Designing a nanobody against a bacterial DinB-like protein

The target is a bacterial DinB-like domain-containing protein, with the sequence: MDTFQDLLADGFSRVEEGVGAVLDGMSPEQLRWRPDDEANPVGWLLWHLLRQQDAQLAQLSGEDQAWDQGWSERLDLPYPPDAMGYGQDPEEVGRFELSDPDLLVGYAGAVHELTRRLVAGLDAQEMERVLDDSFDPPVTVGVRVFSVLEDAIKHLGQAEYVKGLAQRA

The starting nanobody, numbered sequentially along its chain, is: EVQLVESGGGVVQPGGSLRLSCAASGSITSLNVVAWYRQAPGKQRELVALIAPYGSPFSADSVKGRFTISRVNAKDTVYLQMNSLRPEDTALYYCYMEKQEILRDLDYWGQGTLVTVSS

Structure prediction before any mutation:
């Protein structure tokens, strides 16, 4: 079971590293760039994945979200403070604005520290504990944490793709 | 295309309970985000409760401990159990589902079901 902890830790470290790599050299204008008026821009995708990771893992550990410990105010996005990106229409997505991309790097670091603490505490028995029987199959702690990693990697890949499109435009 | 049809709204007294149902025309899987939103007159639409892919149920602070979202994928149905209802819960309640796509998320909304909590 130390192997599963190591794989999860490695996976989340790749998410933080990947967020930094995407943001490297990007301007605020590039963070907002969209292939069309229906698409999610890089800045939104990174914010969304970090918000999802923050909220889901903080809830699992019982900690407050990093978002609620100053990062909401620092990023000062044009959204309600509790927004996570879910349910936003293309016009709302298009309002994404962040003047300093390094704020996303900082937020990623804070979310990663929360993530490291959670993963370090996961033993084999805790990973197998059933959280939610409403799913088929039921969701265990391990499945939930892996699903958070999976969602983060998917959105990171989307951000990498959109960055590539923006650079070729 | 997914169509979402809500039911279960109505008029209740403060302290009462309602259970909202949302039937989807297509399959709901554990990879879909499902949620309930509400919109009171003169206010912006707000999240009430959500289940992310394989995620825990998440409820807004205003309804935490009173409302519970659940899903039954085999029935392609999402529920909202609403307990200890208050007048401020009066709103049009919308079922929401999201499918992730490469460039954007595809959002599906129901027509809404009205909940009125009156003293």
């Amino acid at each position: 079971m130390d192997t599963f902890q190591d794989l999860l830790a490695d996976g989340f470290s790749r998410v933080e590293e990947g967020v930094g790599a995407v943001l490297d050299g990007m301007s605020p204008e590039q963070l907002r760039w969209r292939p069309d008026d229906e698409a999610n821009p890089v800045g939104w995708l990174l914010w969304h994945l970090l918000r999802q990771q923050d909220a889901q893992l903080a809830q699992l550990s019982g900690e407050d979200q990093a978002w609620d410990q100053g990062w909401s105010e620092r990023l000062d996005l044009p959204y309600p403070p509790d927004a996570m990106g879910y349910g936003q229409d293309p016009e709302e997505v298009g309002r994404f604005e962040l003047s300093d991309p390094d704020l996303l790097v900082g937020y990623a670091g804070a979310v990663h520290e929360l993530t490291r603490r959670l993963v370090a505490g996961l033993d084999a028995q805790e990973m197998e504990r059933v959280l939610d029987d409403s799913f088929d199959p039921p969701v265990t702690v391990g499945v939930r944490v892996f699903s958070v990693l999976e969602d983060a990697i998917k959105h990171l890949g989307q951000a990498e793709y959109v960055k590539g499109l923006a650079q070729r435009a | 295309e997914v169509q979402l049809v809500e039911s279960g709204g109505g008029v209740v007294q403060p302290g009462g309970s309602l259970r909202l149902s949302c039937a989807a025309s297509g399959s709901i899987t554990s990879l879909n985000v499902v949620a309930w939103y509400r919109q009171a007159p003169g206010k912006q639409r707000e999240l009430v409760a959500l289940i992310a892919p394989y995620g825990s149920p998440f409820s807004a602070d205003s309804v935490k401990g009173r409302f519970t979202i659940s899903r039954v994928n085999a029935k392609d149905t999402v529920y909202l159990q609403m307990n200890s209802l208050r007048p401020e819960d009066t709103a049009l309640y919308y079922c929401y589902m999201e499918k992730q796509e490469i460039l954007r998320d595809l959002d599906y909304w129901g027509q809404g079901t009205l909940v009125t909590v009156s003293s």

All structures and outcomes here are computed predictions, and none comes from an assay.

The first variant is Y54K/G55N/S56D, in CDR2. Binder Y54 rests against target V143 and S147, the backbones of Y54 and G55 hydrogen-bond to target R144, and S56 bonds to target Q56 and Q59. With these replacements, the complex is predicted to form less readily. No reliable binding mode emerges, perhaps because new charges disturb a closely fitted loop. The starting design remains the running best.

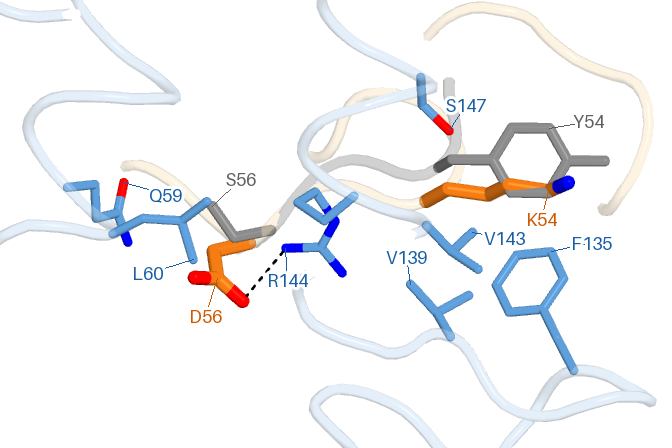
Y54K and S56D near target Q59, V143, R144 and S147, with old side chains gray, new ones orange and target residues blue. Throughout, dashed lines are the polar contacts of just the one model drawn; the text counts only contacts that most of the models share.

In P57H/F58Q/Q100L, the original P57 bonds through its backbone to target Q59, F58 grazes target Q59 and Q65, and Q100 in CDR3 lies against target H155. For this binder, the combination is predicted to hinder binding and is dropped. Its placement is too uncertain to show which replacement is responsible.

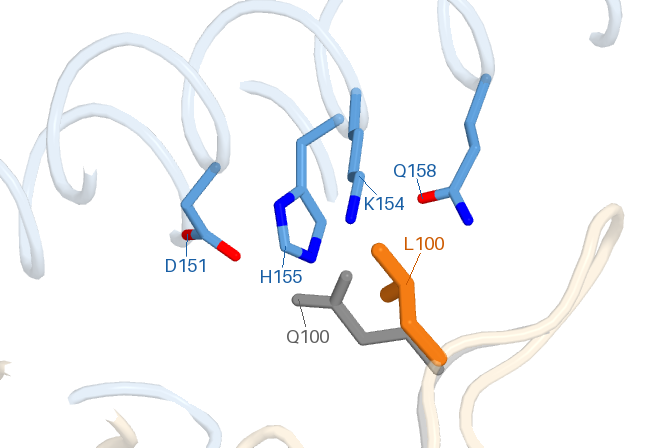
Q100L near target K154, H155 and Q158.

S56A/K99Y removes the serine hydroxyl that bonds to target Q56 and Q59, along with a CDR3 lysine that has no lasting contact. Under these replacements, predicted affinity moves upward, giving a new running best. Binder A56 keeps the backbone bond to target Q56 and lies against Q59, so the hydroxyl appears dispensable. Y99 stays off the target, and the contacts do not clearly explain the gain.

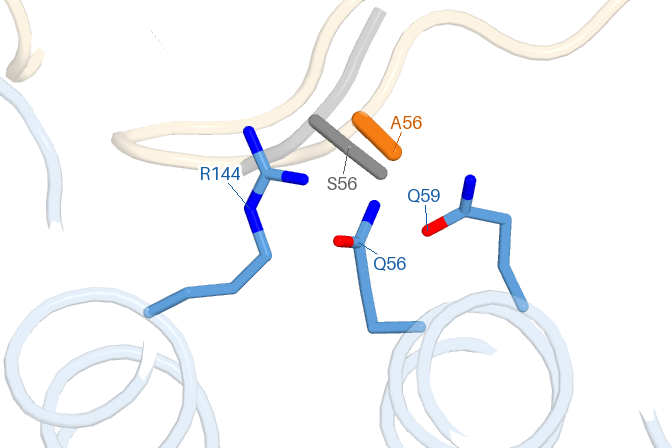
S56A near target Q56, Q59 and R144.

A52P/I102L changes a CDR2 alanine against target Y86 and a CDR3 isoleucine that brushes target Q158. If both replacements are made, binding is predicted to be better, and both are carried forward. Binder P52 only skims target Q56, Y86 and F135, and L102 finds no stable partner. Proline may stiffen CDR2 usefully, but the contacts offer no explanation.

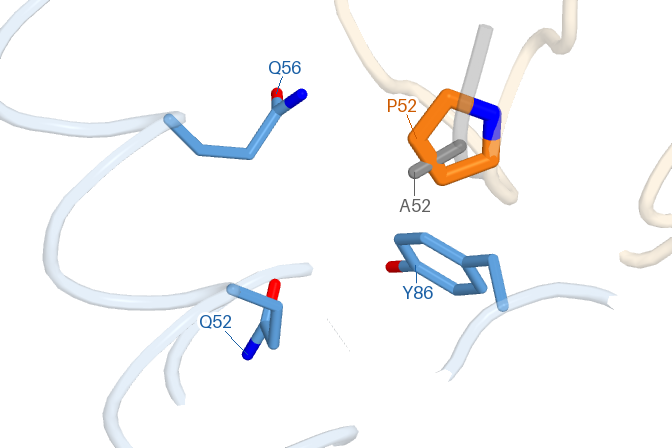
A52P near target Q52, Q56 and Y86.

P52A/Y54W/D107H alters that lightly touching proline, the tyrosine against target V139, V143 and S147, and a CDR3 aspartate without steady contacts. The resulting complex is expected to form less readily, and the running best stands. Binder A52 returns to target Y86, W54 meets target F135, V139 and S147, and H107 bonds to the backbone of target Q88. Added contacts evidently do not guarantee improvement, and undoing the proline may be the cost.

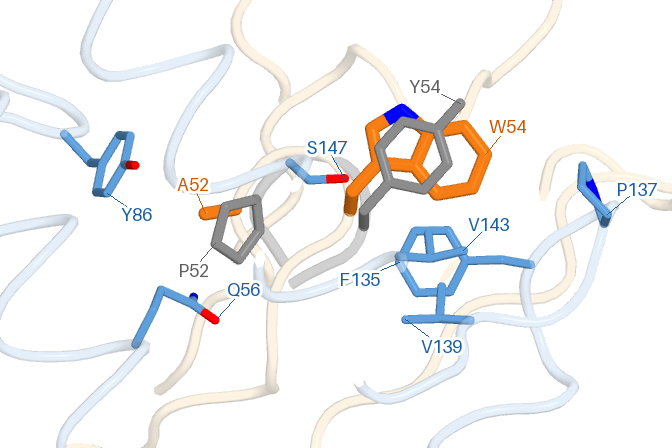
Y54W and P52A near target Y86, F135, V139 and S147.

D105T/D107R replaces two CDR3 aspartates, neither in steady contact with the target. The pair is predicted to be roughly binding-neutral and is not kept. The nanobody shifts, with T105 bonding to target N40 and R107 bonding to the target Q88 backbone while lying along Q88 and D89. These gains may be offset as binder S30 leaves target F135 and Y54 leaves target V143.

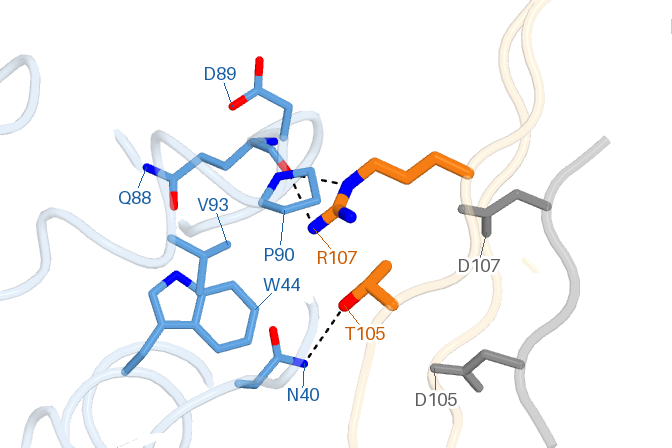
D107R and D105T near target N40, Q88 and D89.

I51W/Y54S/Q100Y changes I51, which grazes target F135, Y54 on the target's V139/V143/S147 patch, and Q100, now bonded to target K154. Under these replacements, predicted affinity moves sharply downward, and the variant is discarded. No dependable complex is modelled. Lost nonpolar surface at binder position 54 and crowding by the new rings are both plausible causes.

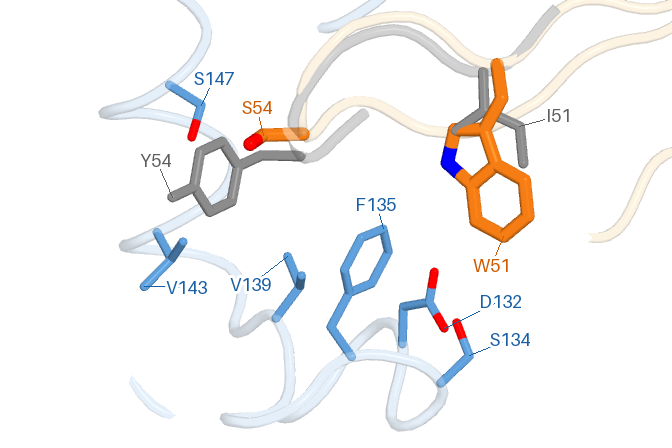
Y54S and I51W near target F135, V139, V143 and S147.

Q100S/D105T/D107R revisits the two free aspartates and also shortens the glutamine bonded to target K154. With all three made, binding is predicted to be better, and this becomes the running best. The pose shifts, and T105 and R107 again engage target N40 and Q88. Binder S100 bonds to target H155 and Q158 and, through its backbone, to K154, while the E101 backbone also reaches target Q158. Since D105T/D107R alone is neutral, Q100S makes the difference in this setting, probably because a small polar side chain lets CDR3 settle against the helix.

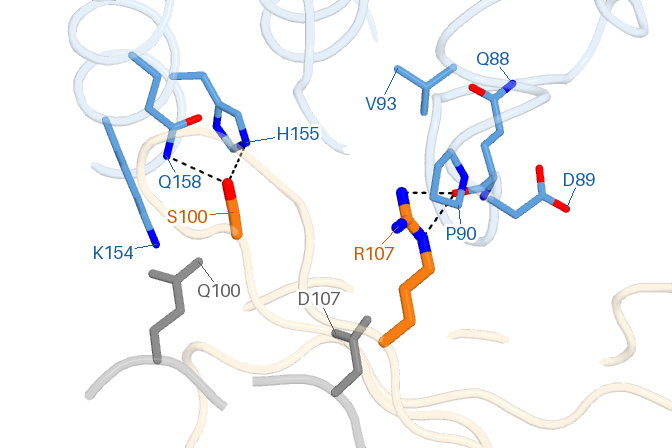
D107R and Q100S near target Q88, D89, K154, H155 and Q158.

In S30A/Y54N/Y96K, the original S30 in CDR1 touches target F135, Y54 touches target S147, and Y96 in CDR3 covers target G87. This complex is predicted to form less readily and is set aside. Binder A30 loosens from target F135, N54 keeps the tyrosine's main contacts, and K96 bonds to the target G87 backbone. That bond may not repay the loss of two aromatic rings.

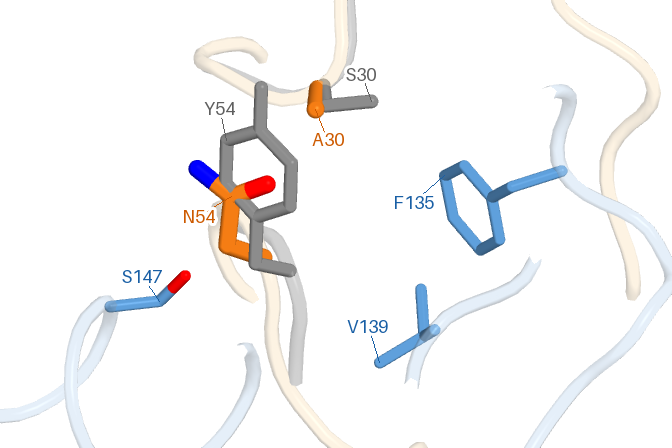
Y54N and S30A near target F135, V139 and S147.

Y54D/F58P/E101N changes Y54 at target R144 and S147, F58 against target A55 and M84, and E101, whose backbone bonds to target Q158. The combination is predicted to hinder binding severely, so the running best holds. No trustworthy arrangement is found. Aspartate may be repelled by nearby target E150 and D151, while proline removes an aromatic contact and could distort the binder's strand.

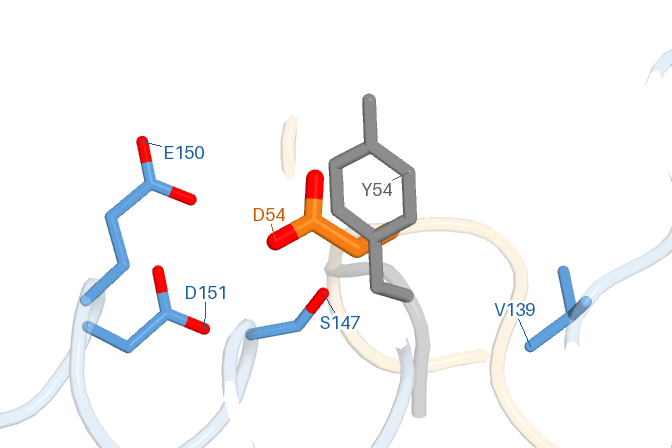
Y54D near target S147, E150 and D151.

V33I/L102F/L103S enlarges CDR1 V33, against target Y86, and changes both CDR3 leucines lying on target Y161. Binder L102 also touches target Q158, and L103 shares a backbone bond with target N40. Under these replacements, predicted affinity falls steeply, and none is kept. The complex cannot be modelled with confidence, possibly because the larger residues crowd their sites and serine strips nonpolar cover from target Y161.

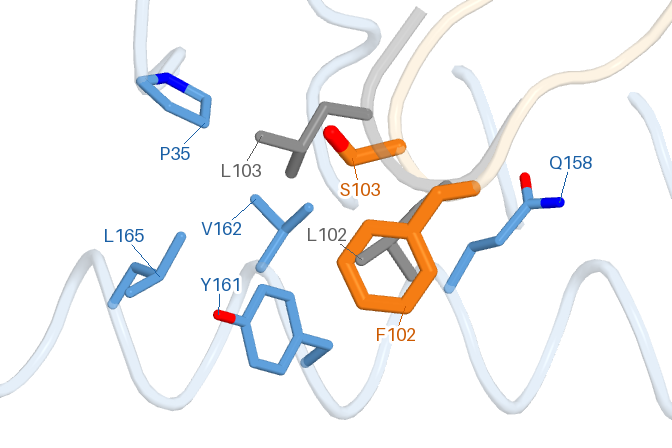
L103S and L102F near target Q158, Y161, V162 and L165.

G55Y/S100T/R104G replaces a glycine that brushes target Q56 and R144, the serine bonded to target K154, H155 and Q158, and a CDR3 arginine against target E38. Binding is expected to be poorer, leaving the running best unchanged. Binder Y55 fits among target Q52, Q56, S147 and V148 and bonds to D151, but T100 loses the serine's bonds and G104 scarcely reaches target E38. The CDR3 losses seem to outweigh the new CDR2 contacts.

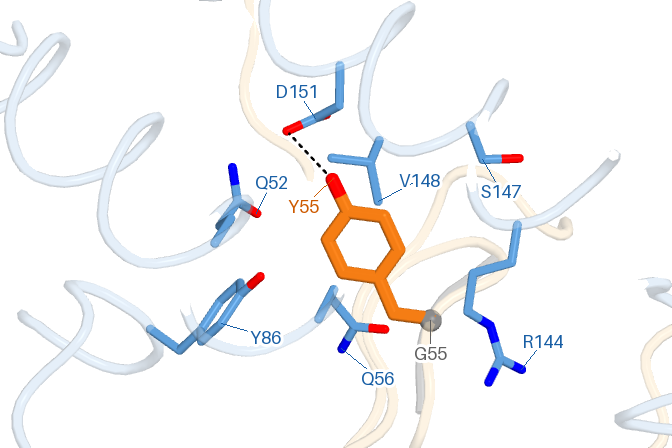
G55Y near target Q52, Q56, S147, V148 and D151.

L102R/R104A changes the leucine against target Q158 and Y161 and the arginine against target E38. The complex is predicted to form far less readily, and the variant is rejected. Neither new residue holds a contact, and binder S100 loses its bonds to target K154 and Q158. Although net charge is preserved, moving it probably costs both a nonpolar contact and an attraction to the target's glutamate.

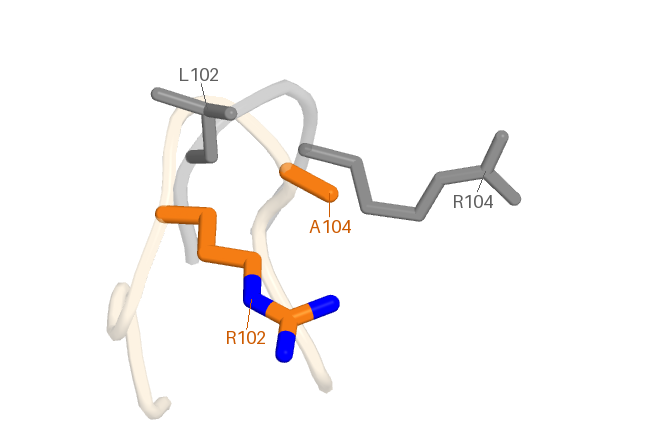
L102R and R104A, with the old binder laid onto the new pose and no target residue close enough to draw.

In P52L/Y54W/T105N, the original P52 lies against target Y86, Y54 meets target R144 and S147, and T105 bonds to target N40. For this binder, the set is predicted to help binding, and it becomes the running best. Binder L52 spans target Q56 and Y86, W54 retains the tyrosine's contacts, and N105 loses the bond to N40. Binder G55 and A56 also engage target R144. Better filling by CDR2 is a likely reason, though no replacement is isolated.

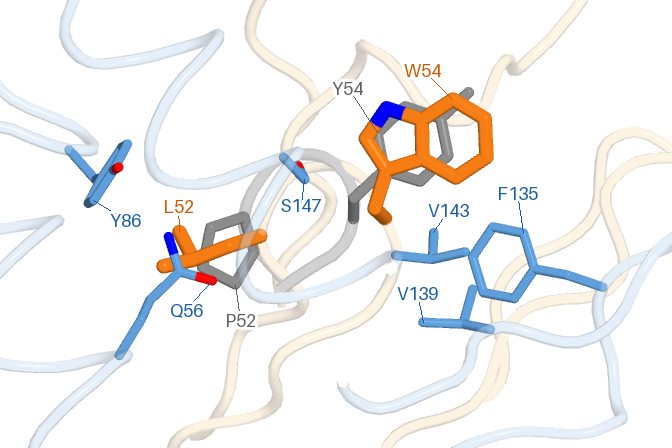
Y54W and P52L near target Q56, Y86, V143 and S147.

L52A/R107K shortens the leucine spanning target Q56 and Y86 and the arginine running along target Q88, D89 and P90. Under this pair, predicted affinity moves downward, so L52 and R107 stay. Binder A52 touches only target Y86, and G55 and A56 lose target R144. Binder K107 keeps the bond to the target Q88 backbone but not the broader contact. Both sites appear to reward a fuller side chain.

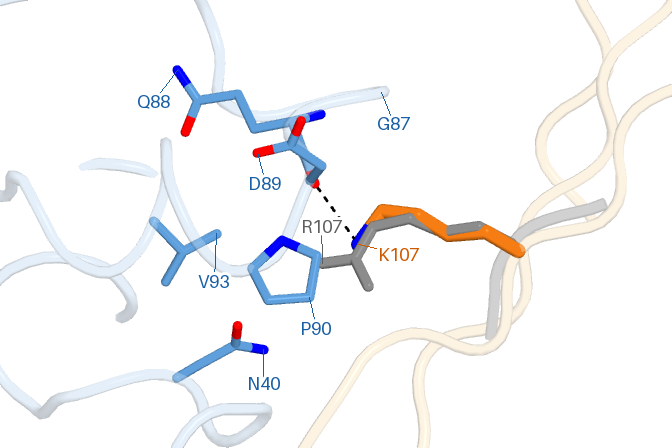
R107K near target Q88, D89 and P90.

E98L/L103Y replaces a CDR3 glutamate that touches target Y86 and bonds to the G87 backbone, and the leucine at target N40 and Y161. If these replacements are made, binding is predicted to be poorer, and they are not adopted. Neither new residue keeps a steady contact, and binder S100 loses its bonds to target K154 and H155. Leucine cannot supply the glutamate's hydrogen bond, and tyrosine may fit the leucine's site poorly.

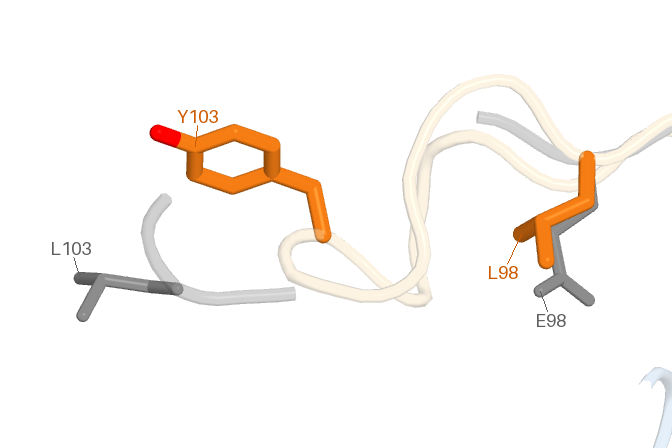
L103Y and E98L, with the old binder laid onto the new pose and no target residue close enough to draw.

N32S/P57K/N105T changes a CDR1 asparagine without stable contacts, the proline whose backbone bonds to target Q59, and the asparagine skimming target N40 and W44. The complex is predicted to form more readily, giving a new running best. Binder S32 stays clear of the target, K57 preserves the backbone bond, and T105 restores the bond to target N40. That bond may contribute, but other contacts disappear, including the salt bridge from binder R104 to target E38, so the explanation is incomplete.

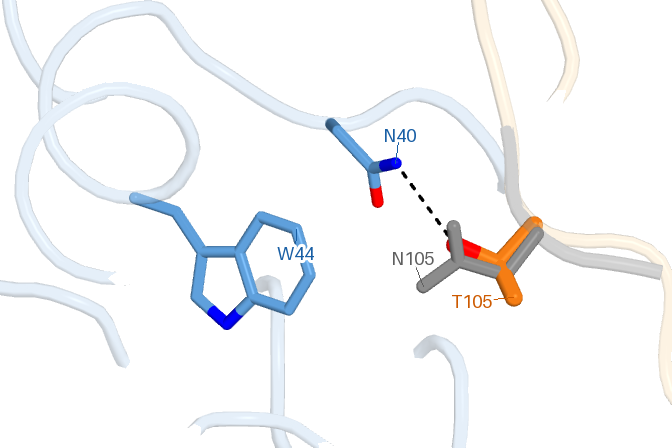
N105T near target N40 and W44.

In W54P/E101N/L102S, the original W54 covers target V143 and S147, the E101 backbone bonds to target Q158, and L102 rests on target Q158 and Y161. These replacements are predicted to hinder binding and are dropped. Binder P54 still touches the target, but N101 loses contact, S102 offers only a backbone bond to target Q158, and S100 releases target H155. Reduced nonpolar coverage in both loops is a plausible cause.

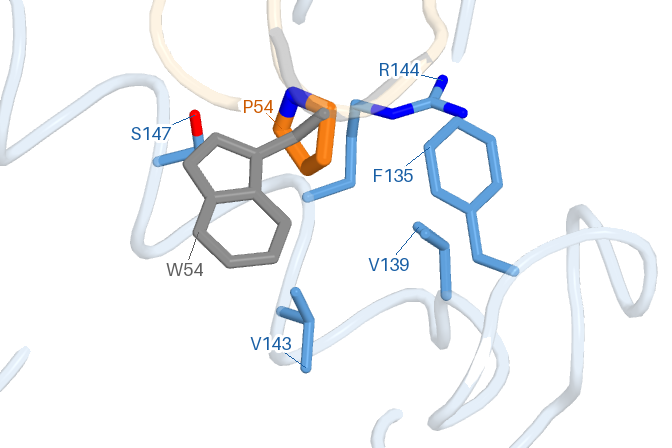
W54P near target V139, V143, R144 and S147.

The overall best design carries N32S/A52L/Y54W/S56A/P57K/K99Y/Q100S/I102L/D105T/D107R. It has a confidently modelled interface and is predicted to bind far better than the start.

Its sequence is: EVQLVESGGGVVQPGGSLRLSCAASGSITSLSVVAWYRQAPGKQRELVALILPWGAKFSADSVKGRFTISRVNAKDTVYLQMNSLRPEDTALYYCYMEYSELLRTLRYWGQGTLVTVSS

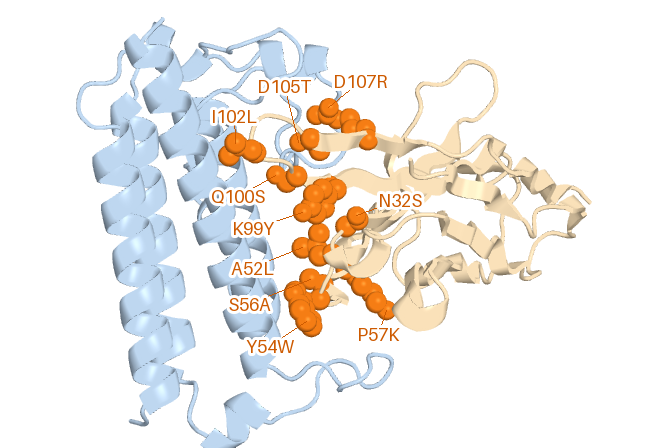
The final complex, with the target pale blue, the binder pale orange and side chains that differ from the start as orange spheres.

The predictions favor a binder that surrounds target Y86 with nonpolar side chains at positions 33, 50 and 52, with leucine rather than alanine at 52. Beside it, binder E98 bonds to the target G87 backbone and Y96 covers that glycine. In CDR2, they favor an aromatic residue at 54 over target V143 and S147, alanine at 56 against target Q56 and R144, and phenylalanine at 58 against target A55 and M84.

In CDR3, the best-supported choice is a small serine at 100, bonding to target K154, H155 and Q158. The predictions also favor leucines at 102 and 103 against target Y161, arginine at 104 near target E38, threonine at 105 for target N40, and arginine at 107 along the target's Q88 to P90 loop.

They disfavor variants with polar, charged or proline replacements at binder position 54, residues larger than serine at 100 once that serine is in place, or loss of the CDR3 leucines. Because the replacements come in groups, most of these preferences are inferences from combinations.